# Nanobody design against an archaeal phosphoesterase domain

The target is an archaeal DNA ligase D 3'-phosphoesterase domain-containing protein.

Target sequence: MSTYAAKRDFSVTPEPKAETRNGGSHIFVVQEHHARKLHYDFRLEHEGVLKSWAVPKGVPEVAGEKRLAVETEDHPLNYADFEGVIPEGEYGAGTVLIWDKGSFEPKTWSDKLIEVKLRGQKLKGTYVMVRLKKTDEKNWLLFKRKE

Starting nanobody, numbered sequentially along the chain: QVQLQESGGGLVQAGGSLRLSCAASGRTSEIIFTGWYRQAPGKEREFVATILKSGRTKYADSVKGRFTISRDNAKNTVYLQMNSLKPEDTAVYYCAAAVRPSVPVGIRDPEAYGYWGQGTQVTVSS

All structures and binding outcomes here are computed predictions, not measurements.

1. V105M, in CDR3, diminishes predicted affinity relative to the starting design. V105 makes a main-chain hydrogen bond with the backbone of target V85, a strand residue, and with methionine the nanobody cannot be placed reliably. Methionine offers the same backbone groups, so that bond alone does not explain the loss. The starting design remains the current lead.

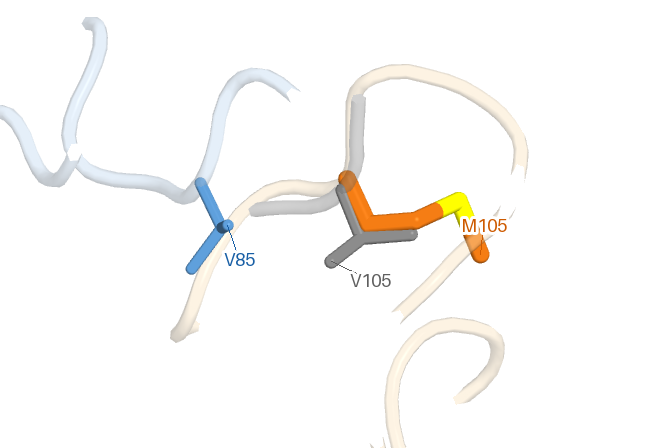
V105M beside target V85, with the old side chain gray, the new one orange and the target blue. Each close-up shows one of several predicted models, with close polar atoms joined by dashes; the text counts only contacts that most of the models share.

2. The L52I+K58H+S102L+P104W design probably binds far less strongly. In the current lead's CDR2, L52 rests on target L97, while K58 pairs with target E83 and hydrogen-bonds to the backbone of target I98. In CDR3, P104 sits against target V12, P87 and E90, and S102 grazes the last two. The variant has no dependable binding mode. A shorter, mostly neutral histidine could lose the salt bridge, but the four replacements cannot be separated.

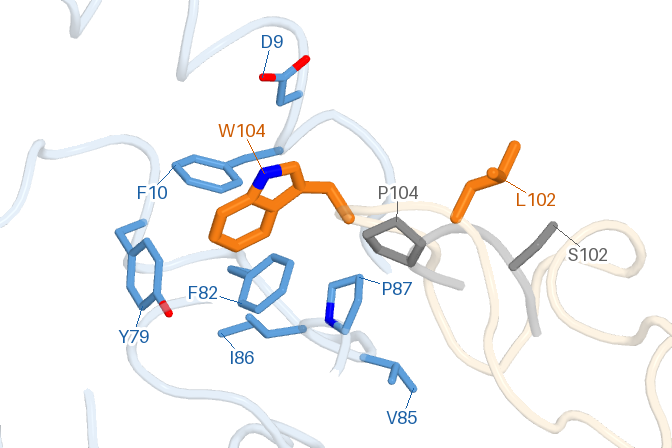
P104W and S102L with target F10, F82, I86 and P87.

3. For I32M+F33W, predicted binding is higher. Both original CDR1 side chains lie against target V85. W33 keeps that contact, whereas M32 has no lasting partner. The larger ring may cover the valine better, though neither replacement is tested alone. Both are carried forward.

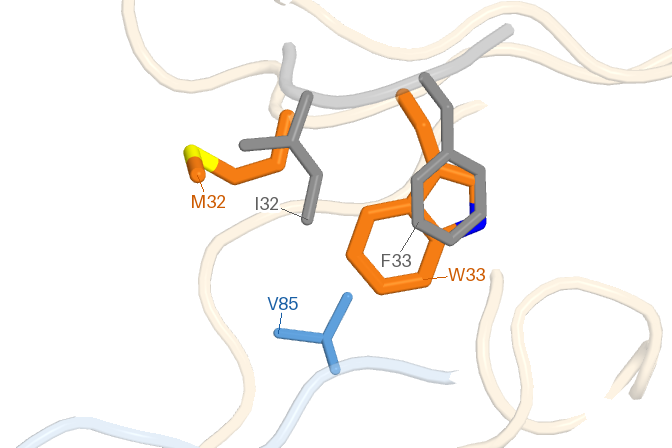
F33W and I32M around target V85.

4. With K58R in place, the nanobody is expected to bind better. Arginine preserves the salt bridge to target E83 and the hydrogen bond to the backbone of target I98, while giving up the lysine's packing against target L97. Its broad guanidinium group may span the two polar partners more comfortably. This becomes the current lead.

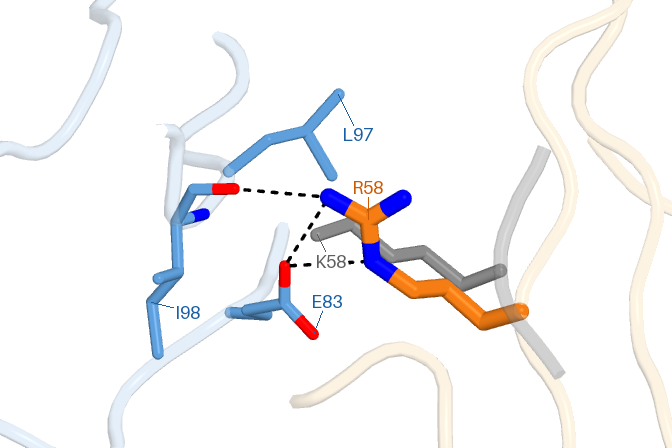
K58R with target E83, L97 and I98.

5. R100Q comes out as a roughly neutral change in predicted binding. This CDR3 arginine has no persistent contact with the target, and glutamine only brushes target loop residues P87 and E88, so little seems to be lost or gained. The current lead keeps R100.

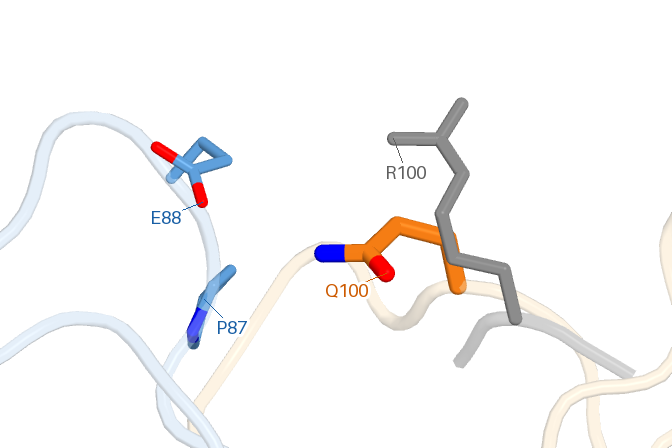
R100Q near target P87 and E88.

6. Against the target, L52F+P101K+S102Y+P104Y is predicted to perform far worse than the current lead. It replaces L52 over target L97, P101 on target V85, S102 at the edge of target P87, and P104 against target I86, P87 and E90. No convincing complex results. Trading two prolines for long or bulky side chains could both loosen CDR3 and spoil its fit, but no single cause is isolated.

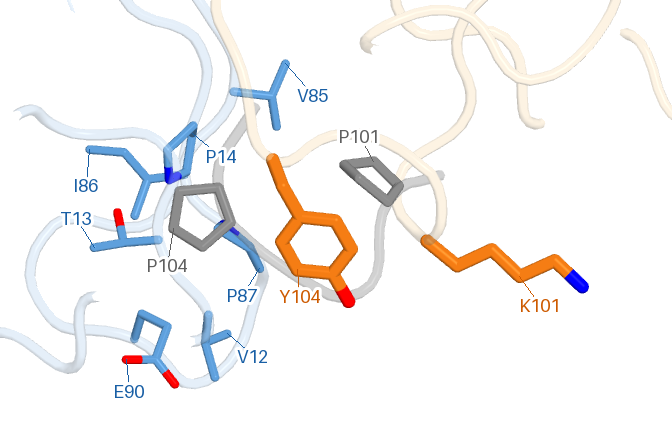
P104Y and P101K with target V85, I86, P87 and E90.

7. S54V+G106P+A112L lowers modelled affinity relative to the current lead. Two previously idle positions reach the target: V54 skims H34 and L112 meets V85. P106 keeps the glycine's light touch on target E83 and G84, but not on P14 and F82. Meanwhile W33 moves from target V85 to T95 and L97, L52 loses target L97, and R100 gains a salt bridge with target E88. The rearrangement may cost more than the new contacts return.

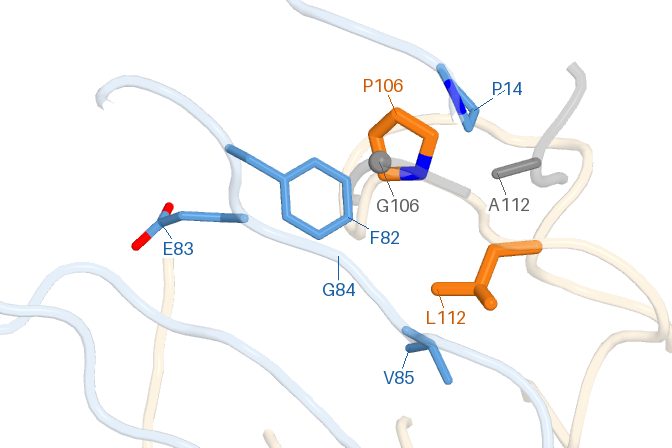
G106P and A112L with target P14 and F82 through V85.

8. The S102P+G106P design probably binds much less strongly. The original CDR3 residues make only glancing contacts, S102 with target P87 and G106 with target P14, F82, E83 and G84, yet the variant finds no reliable placement. Two extra prolines may restrict the loop unfavorably in this background.

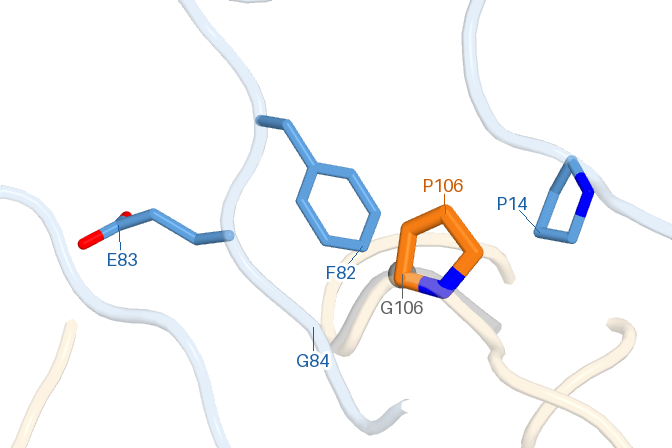
G106P laid onto the earlier design's pose, beside target P14, F82, E83 and G84.

9. For V105L+G106P, computed binding is far lower than for the current lead. The pair enlarges the residue that bonds to the backbone of target V85 and stiffens its neighbor alongside target F82 to G84. The resulting pose is too uncertain to show what gives way, and the lead is unchanged.

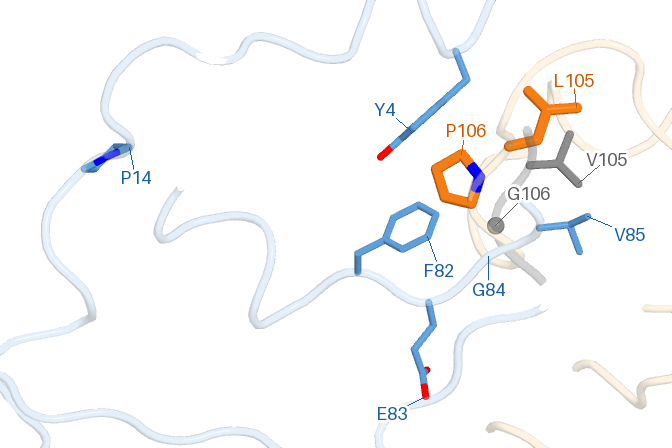
V105L and G106P with target Y4, P14 and F82 through V85.

10. With W33L+V105L+G106P in place, the nanobody is predicted to bind better than the current lead. Only W33L distinguishes this from the previous design, so it accounts for the reversal in this background. L33 contacts target T95 as well as V85, L105 keeps the backbone bond to target V85, and P106 lies lightly along target F82 to G84. M32 now reaches target V85 and G94, and L52 gains target H34, although P104 loses target E90. Removing the bulky tryptophan plausibly lets CDR1 and the altered CDR3 settle together. All three replacements are kept.

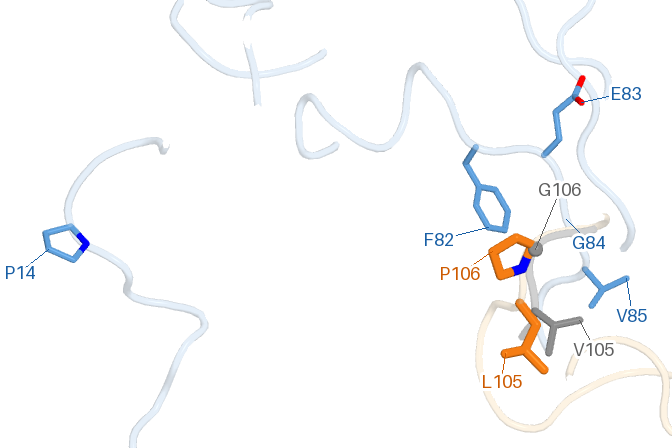
V105L and G106P with target P14 and F82 through V85.

11. M32L+K53P+V103T+D109S amounts to a predicted improvement. L32 covers target V85 and G94 as methionine did, and T103 grazes target V85 and P87 as valine did. Binder positions 53 and 109 have no stable target partner before or after, and R56 loses its packing against target H34. The contacts do not explain the gain, though P53 might steady CDR2. All four replacements enter the current lead.

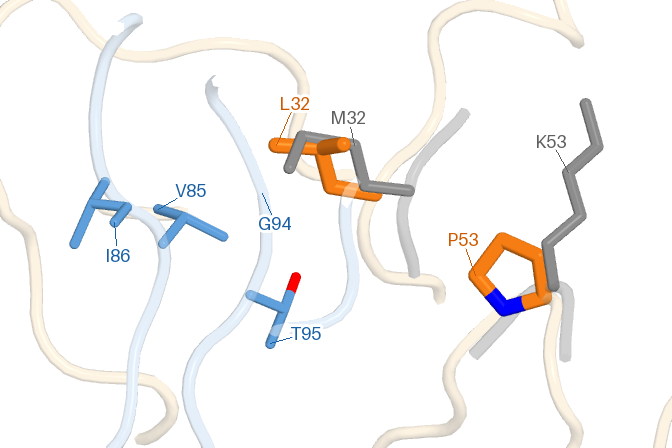
M32L and K53P with target V85, I86, G94 and T95.

12. The R58K+S102G+P104I+P106G form performs far worse than the current lead in the prediction. Locally, little changes: K58 retains target E83, L97 and I98, I104 retains target F82, I86 and P87, and both glycines make only faint contact. However, the pose shifts, taking L32 off target V85 and G94, and L33 off target T95. New contacts, including a salt bridge from R108 to target E83, do not compensate. A more flexible CDR3 may contribute, as may undoing K58R.

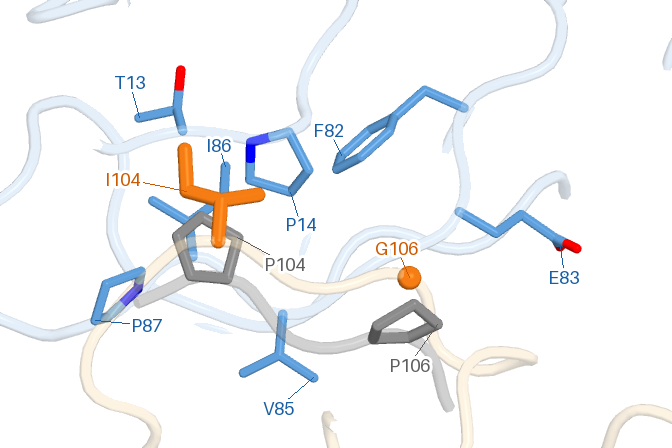
P104I and P106G with target F82, E83, I86 and P87.

13. L52Q sharply diminishes predicted affinity. L52 lies across target H34, T95 and L97. Glutamine keeps L97 and hydrogen-bonds to T95, but no longer packs against H34, and binder S54 loses its hydrogen bond to that histidine. This single replacement suggests that nonpolar coverage of these strand residues is worth more than a new polar bond.

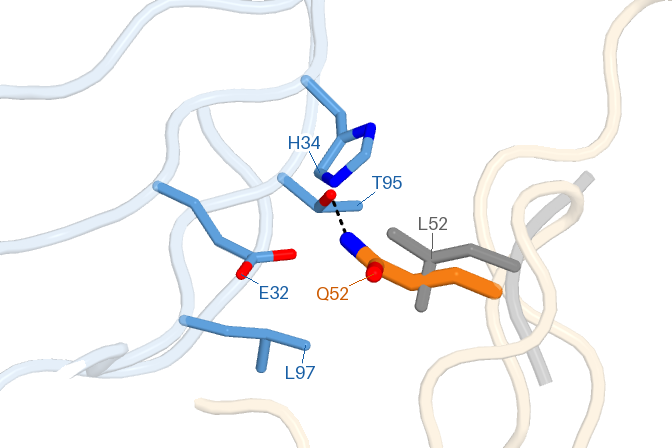
L52Q with target E32, H34, T95 and L97.

14. The L32H+R56Y+L105F design probably binds far more weakly. In the current lead, R56 pairs with target E32 and leans on target L97, L32 covers target V85 and G94, and L105 bonds to the target V85 backbone. The variant yields no trustworthy pose. Tyrosine cannot supply the salt bridge, but the polar histidine or bulky phenylalanine could also be responsible.

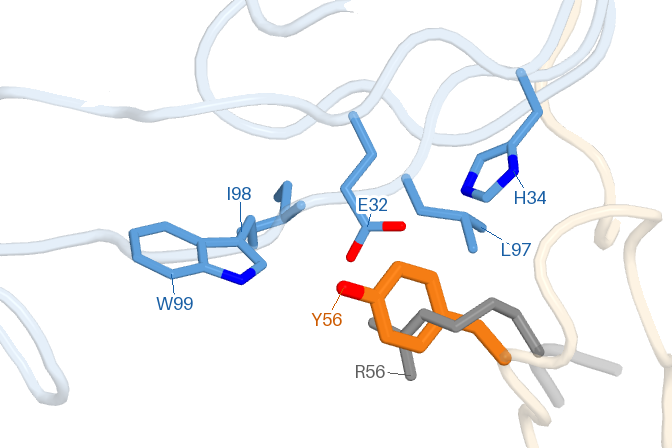
R56Y laid onto the earlier design's pose, near target E32, H34 and L97.

15. For T103L+L105I+E111P, modelled binding is much lower. These CDR3 positions behave as before: L103 brushes target V85 and P87, I105 keeps the backbone bond, and P111 has no regular partner. The losses appear in CDR1, where L32 leaves target V85 and G94 and L33 leaves target T95, while R56 adds packing against target E32. This again suggests that CDR3 influences how CDR1 sits.

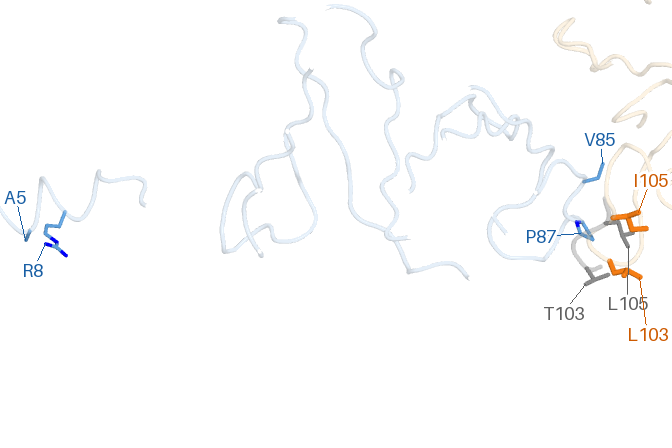
L105I and T103L with target A5, R8, V85 and P87.

16. With L52F+P101F+T103K+P106Y in place, the nanobody is expected to bind far worse. Every replacement adds bulk: at L52 over target H34, T95 and L97, at P101 against target V85 to P87, and at T103 and P106, which skim the target between F82 and P87. Crowding is a reasonable guess, but there is no well-defined complex to confirm it.

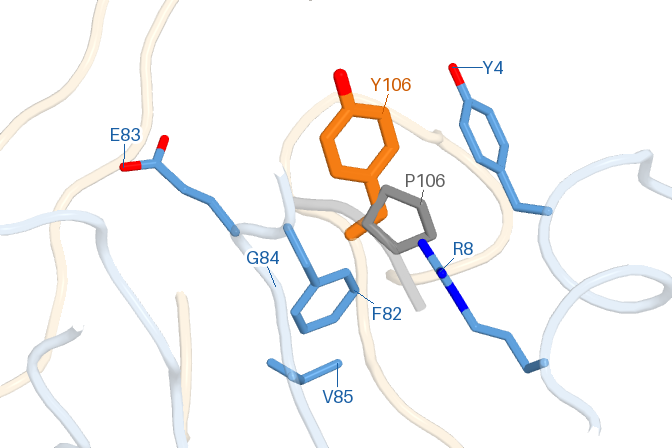
P106Y laid onto the earlier design's pose, near target Y4, R8 and F82 through V85.

The best design overall is design 11, predicted to bind far better than the start. Relative to that sequence, it carries I32L+F33L+K53P+K58R+V103T+V105L+G106P+D109S.

Final nanobody: QVQLQESGGGLVQAGGSLRLSCAASGRTSEILLTGWYRQAPGKEREFVATILPSGRTRYADSVKGRFTISRDNAKNTVYLQMNSLKPEDTAVYYCAAAVRPSTPLPIRSPEAYGYWGQGTQVTVSS

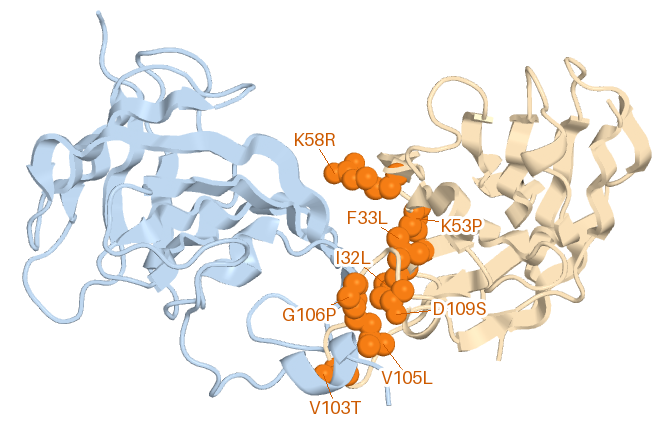
The final complex, with the target pale blue, the nanobody pale orange and side chains that differ from the start as orange spheres.

The predictions favor a binder whose CDR3 pairs with the target's backbone, L105 with target V85 and I107 with target E83, while compact prolines at 101 and 104 lie against target I86 and P87. Around this they favor medium-sized nonpolar side chains: leucines at binder positions 32 and 33 over target V85, G94 and T95, and at 52 over target H34, T95 and L97. Arginines meet the acidic residues, R56 with target E32 and R58 with target E83, and S54 hydrogen-bonds to target H34. R100 also pairs with target E88 in the final model, though it was dispensable earlier.

The predictions disfavor a polar glutamine at 52, and combinations that load CDR3 with aromatic residues, remove its prolines or pull CDR1 off the target. Those two loops are best judged together, since L105 with P106 is favored with leucine at 33 and strongly disfavored with tryptophan there.